Designing a minibinder against PqqD

How could a small protein grip a site where oily side chains lay among charged ones, beside a strand edge offering backbone hydrogen bonds? That was the problem posed by coenzyme PQQ synthesis protein D (PqqD) from Streptomyces. All structures and binding effects here were computed, and only experiments could confirm them.

The target sequence, possibly a single domain, was: MAAPHPFGPEAVPRRSMSARMRKFRGKLIVANGPHAVELDEIGTFVFKRVDGQATVQGIAEQLAAEYDVSVQVAAEDIGELLADLAGSGVVEATAP

The starting binder, 63 residues long, was: EPVEIDRERLRAVVALHSEGPSGVEFHDVRARRTASGDIVITFSYSVDGELYPPQEYRVLRLR

The binder's first helix lay against target Phe24 and Ile29 and formed salt bridges with target Arg25 and Glu38. Its fourth strand paired with the target backbone from Pro34 to Glu38. Each mutant was made from the running best and compared with it, and only improvements were carried forward.

Tyr57→Asn/Arg58→His left the modelled interface about as good as before. In the binder's strand, Tyr57 had touched target Ala36 and Glu38, while Arg58 paired with their backbone. The pose shifted, leaving His58 against target Pro34 and Asn57 just grazing it. New contacts, including a backbone bond from binder Val59 to that proline, may have offset the losses.

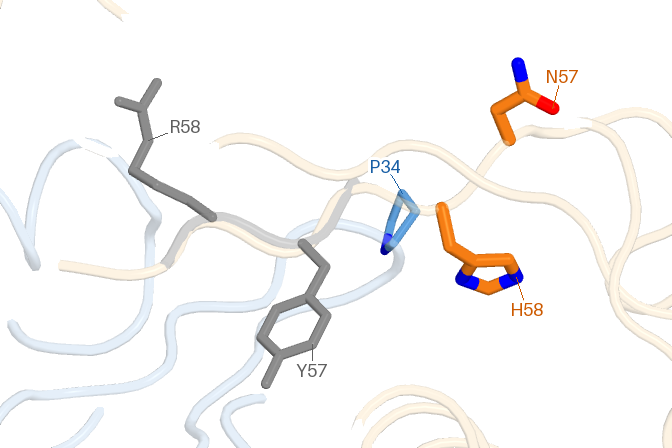
Tyr57→Asn/Arg58→His near target Pro34, with the old binder overlaid on the new pose, old side chains gray, new ones orange and the target blue. Each close-up shows one of several predicted models, with close polar atoms joined by dashes; only those that persist from model to model count as bonds in the text.

With Tyr57→Arg/Leu60→Phe, the modelled interface deteriorated sharply. Binder Leu60, just beyond the strand, had rested on target Val37, Leu39 and Asp40. The mutant could not be placed reliably, so its contacts offered no explanation.

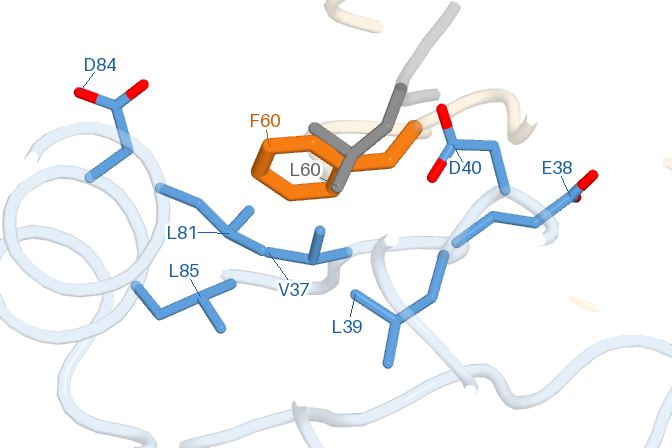
Leu60→Phe, overlaid on the earlier pose, near target Val37, Leu39 and Leu81.

Asp6→Gly/Ala12→Gly also brought a large deterioration, with no dependable pose. Binder Asp6 had formed a salt bridge from its loop to target Arg25, and helical Ala12 had touched target Phe24. Glycine removed both side chains and may have loosened the helix.

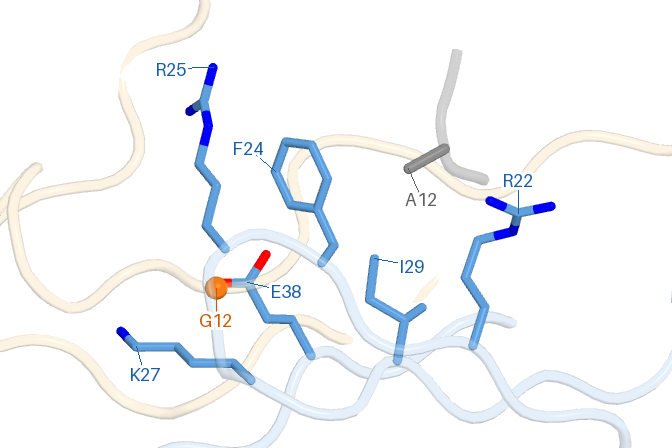
Ala12→Gly, overlaid on the earlier pose, near target Phe24 and Ile29.

Gln55→Val/Val59→Ile improved the modelled interface and became the running best. The contacts did not show why: Val55 only brushed target Pro34, where glutamine had packed, and Ile59 met target Glu38 as valine had. Beta-branched residues suit strands, so the pair may have steadied this one.

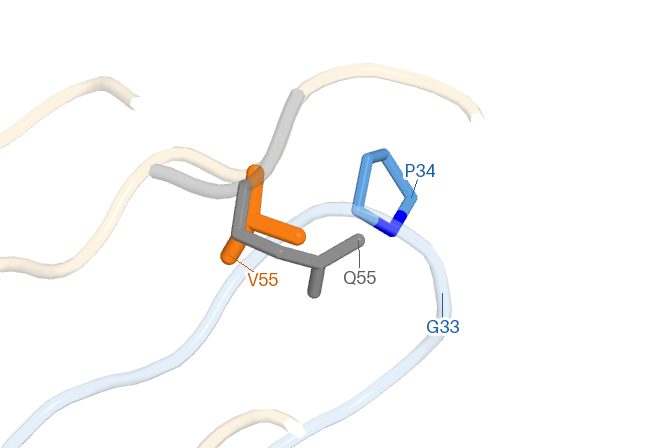
Gln55→Val beside target Gly33 and Pro34.

The modelled interface deteriorated with Arg9→Leu/Glu56→Asp. On the binder's helix, Leu9 still touched target Phe24 but lacked arginine's salt bridge to target Glu38. Binder Asp56 kept the backbone pairing and added contact with target His35, making the lost bridge the likelier cause.

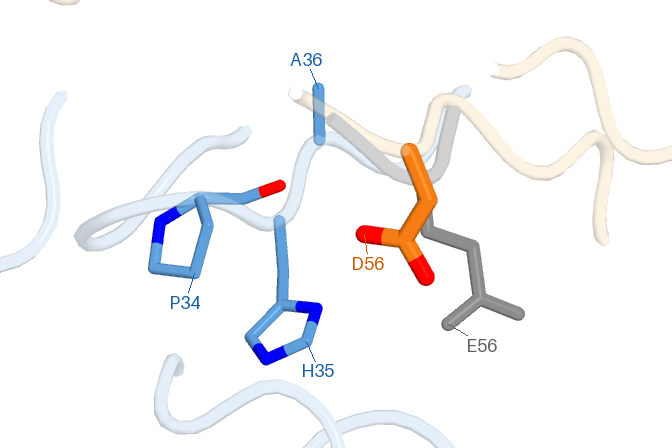
Glu56→Asp beside target Pro34, His35 and Ala36.

His17→Tyr/Tyr57→Phe improved the modelled interface, and both edits were kept. On the helix, Tyr17 preserved histidine's hydrogen bond to the backbone of target Gly33, added another to that of His35 and reached Ala31. Binder Phe57 gave up a hydrogen bond to target Glu38 but extended its packing to target Ile29 and Val37. Broader nonpolar contact plausibly helped, though the edits' shares were not separated here.

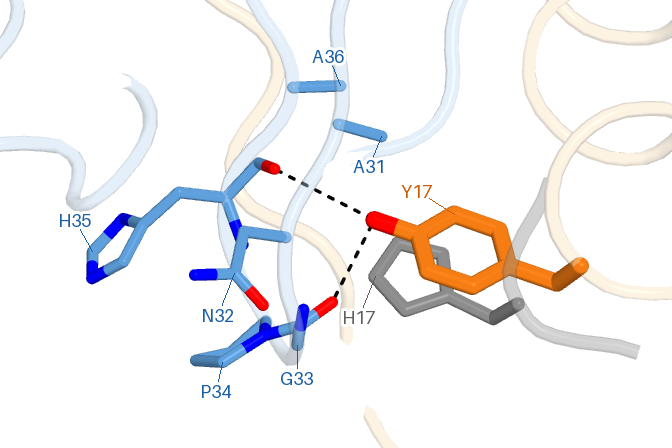
His17→Tyr near target Ala31, Gly33 and His35.

After Glu8→Met/Tyr17→Lys, the modelled interface deteriorated greatly, and no trustworthy pose emerged. The binder's helix lost both an acid that had paired with target Arg25 and the ring that had lain against target Gly33. Either loss could have contributed.

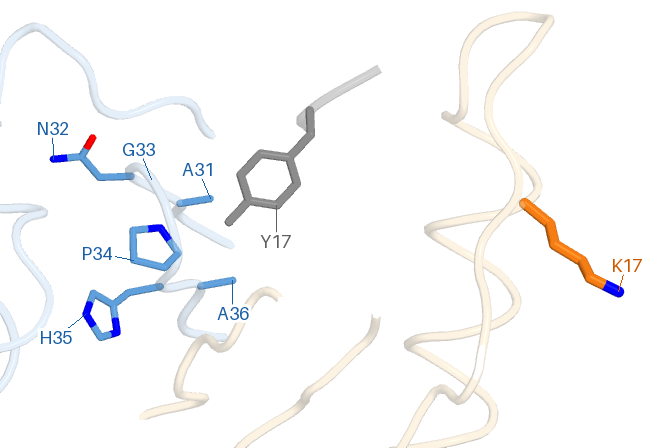
Tyr17→Lys, overlaid on the earlier pose, near target Ala31, Gly33 and His35.

Arg9→Glu/Arg58→Asp likewise caused a steep deterioration. The binder's position became uncertain, but in the earlier pose Glu9 would have faced target Glu38, turning attraction into repulsion. Binder Asp58 would have added another acid to the strand paired with that residue.

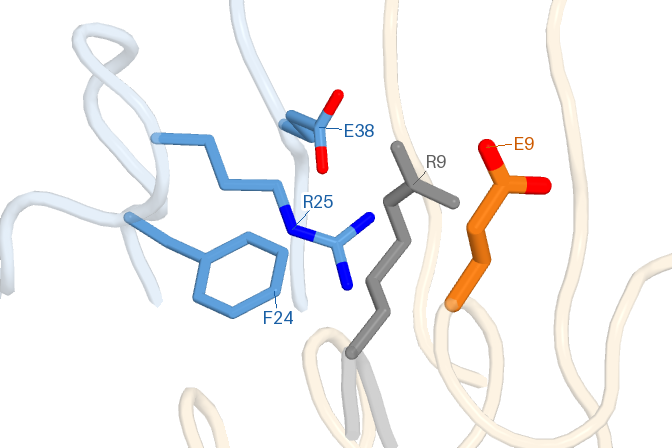
Arg9→Glu, overlaid on the earlier pose, near target Phe24, Arg25 and Glu38.

Ser18→Val/Gly20→Asn improved the modelled interface and gave a new running best. Neither binder position held a steady target contact before or after, so the contacts left the gain unexplained. An effect on the loop following the helix was one possibility.

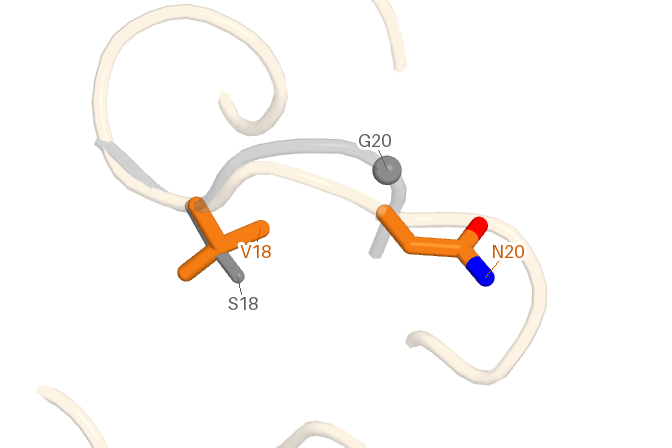
Ser18→Val/Gly20→Asn, with no target residue close enough to draw.

Ser22→Arg/Glu50→Arg made no appreciable difference to the modelled interface. Both sat in binder loops without lasting target contact, old or new, which probably explained why the added positive charge was tolerated.

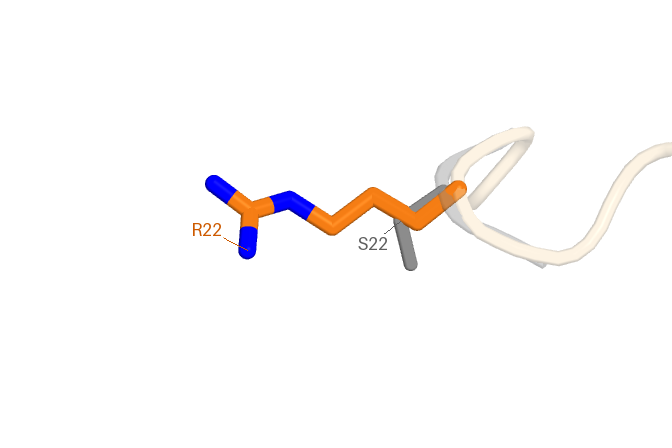
Ser22→Arg, with no target residue within drawing range.

A severe deterioration followed Asp6→Pro/Leu16→Val. Binder Pro6 lost the salt bridge to target Arg25. On the helix, Leu16 had spanned target Arg20, Met21, Arg22, Ile29 and Ala31, whereas the shorter valine reached only Arg20 and Ile29. A new backbone hydrogen bond with target Arg20 apparently could not make up for these losses.

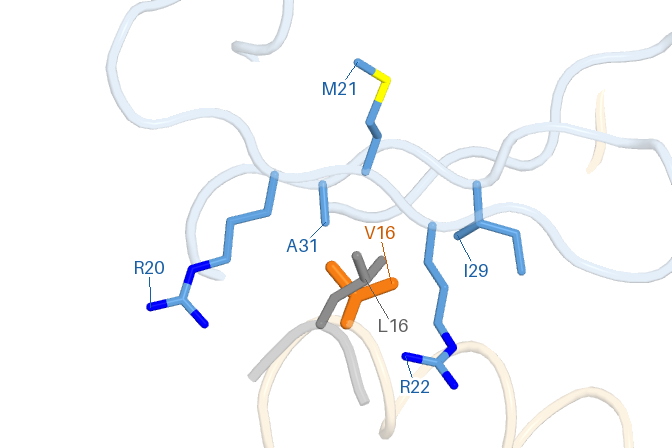
Leu16→Val among target Arg20, Met21, Arg22, Ile29 and Ala31.

With Tyr17→Phe/Glu56→Leu, the modelled interface deteriorated. Binder Phe17 touched target Ala31 but, lacking a hydroxyl, lost the hydrogen bond to target Gly33. Since binder Leu56 maintained the backbone pairing, that missing bond seemed the more probable cause.

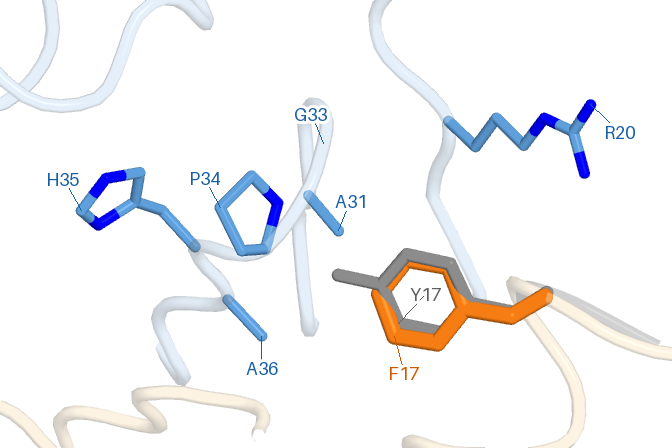
Tyr17→Phe near target Ala31, Gly33 and His35.

Phe57→Tyr/Leu60→Phe also made the modelled interface deteriorate. Binder Tyr57 regained its hydrogen bond to target Glu38 but withdrew from target Ile29 and Val37. Binder Phe60 kept leucine's contacts and also reached target Leu81, Asp84 and Leu85. The extra contacts were not enough, perhaps because packing at position 57 mattered more or because the larger residue at 60 fitted awkwardly.

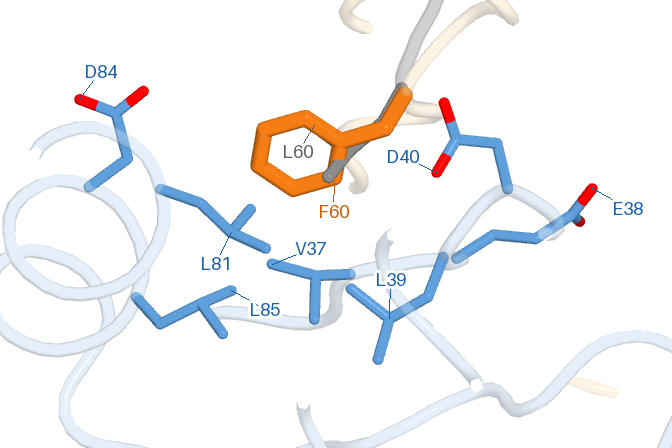
Leu60→Phe among target Val37, Leu39, Leu81, Asp84 and Leu85.

The modelled interface held roughly steady with Glu8→Phe/Glu56→Ala. Binder Glu8 had touched target Phe24 and bridged to Arg25, while Phe8 merely skimmed them. Binder Ala56 retained the backbone bonds to target Pro34 and Ala36. Neither glutamate side chain therefore appeared essential.

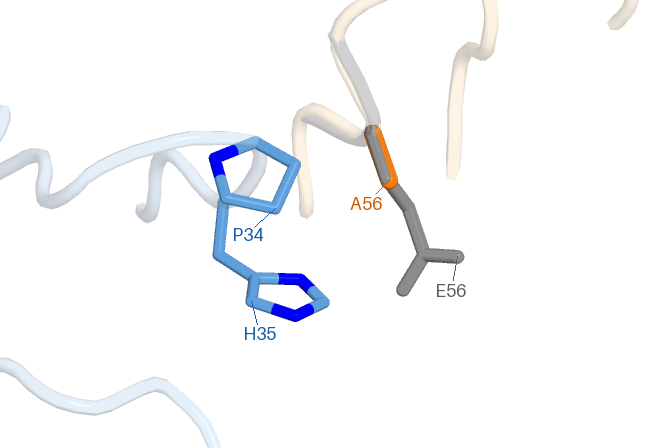
Glu56→Ala beside target Pro34 and His35.

Asp6→Tyr/Leu16→Glu led to a deterioration. Binder Glu16 gained a salt bridge to target Arg22 but lost leucine's contacts with target Arg20, Met21 and Ile29. Meanwhile, target Arg25 lost its bridges to binder positions 6 and 8. The new charge pair seemed a poor exchange.

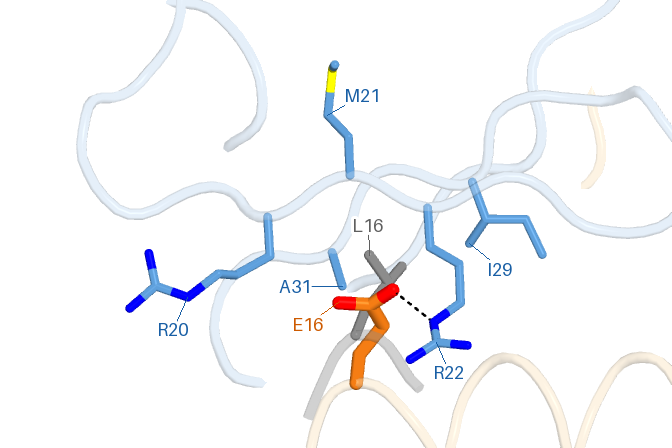
Leu16→Glu near target Arg20, Arg22, Ile29 and Ala31.

Under Tyr17→Glu/Glu56→Asp, the modelled interface deteriorated again. Binder Glu17 scarcely reached target Gly33 and lost tyrosine's hydrogen bond, while binder Leu16 slipped off target Ala31. Asp56 preserved the strand pairing, which suggested trouble at the helix end, although a cost from aspartate could not be excluded.

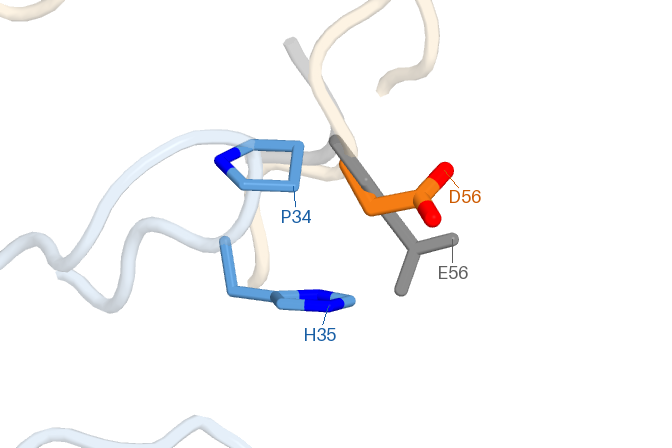
Glu56→Asp beside target Pro34 and His35.

Asp6→Lys/Arg9→Phe made the modelled interface deteriorate drastically. Binder Lys6 found no stable partner, and Phe9 retained only the contact with target Phe24. Losing their salt bridges to target Arg25 and Glu38 together was the likely reason.

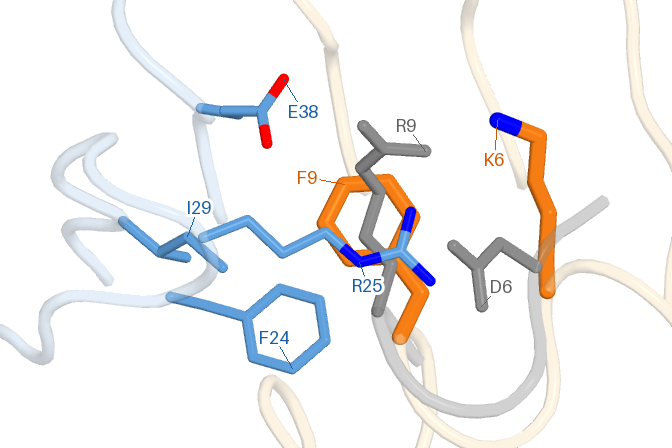
Asp6→Lys/Arg9→Phe near target Phe24, Arg25, Ile29 and Glu38.

The best design overall combined Gln55→Val/Val59→Ile, His17→Tyr/Tyr57→Phe and Ser18→Val/Gly20→Asn. Its interface was confidently predicted and greatly improved over the start.

Its sequence was: EPVEIDRERLRAVVALYVENPSGVEFHDVRARRTASGDIVITFSYSVDGELYPPVEFRILRLR

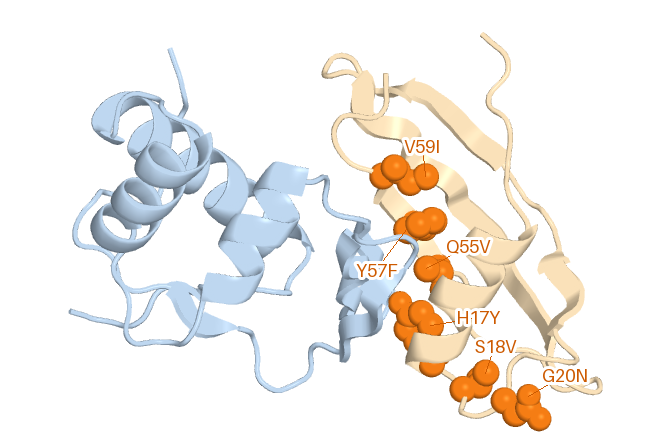
The final complex, with the target pale blue, the binder pale orange and side chains that differ from the start as orange spheres.

What, then, did this target want? The predictions favored a strand paired with the target backbone through binder positions 56, 58 and 60. The side chain at 56 could shrink to alanine, whereas 57 did best as phenylalanine, reaching target Ile29 and Val37. The best design had beta-branched residues at 55 and 59, Leu60 against target Val37 and Leu39, and Arg58 reaching target Asp84 and Ser88.

In and around the binder's helix, the predictions favored an acid at 6 for target Arg25, arginine at 9 for target Glu38, leucine at 16 for the patch around target Ile29, and tyrosine at 17 to bond with the backbone of target Gly33. Because edits came in pairs, these individual preferences remained inferences. The changes to avoid, on this evidence, were breaking those salt bridges, shortening or charging Leu16, removing the hydroxyl or ring of Tyr17 and, less certainly, placing glycine at 12 or phenylalanine at 60.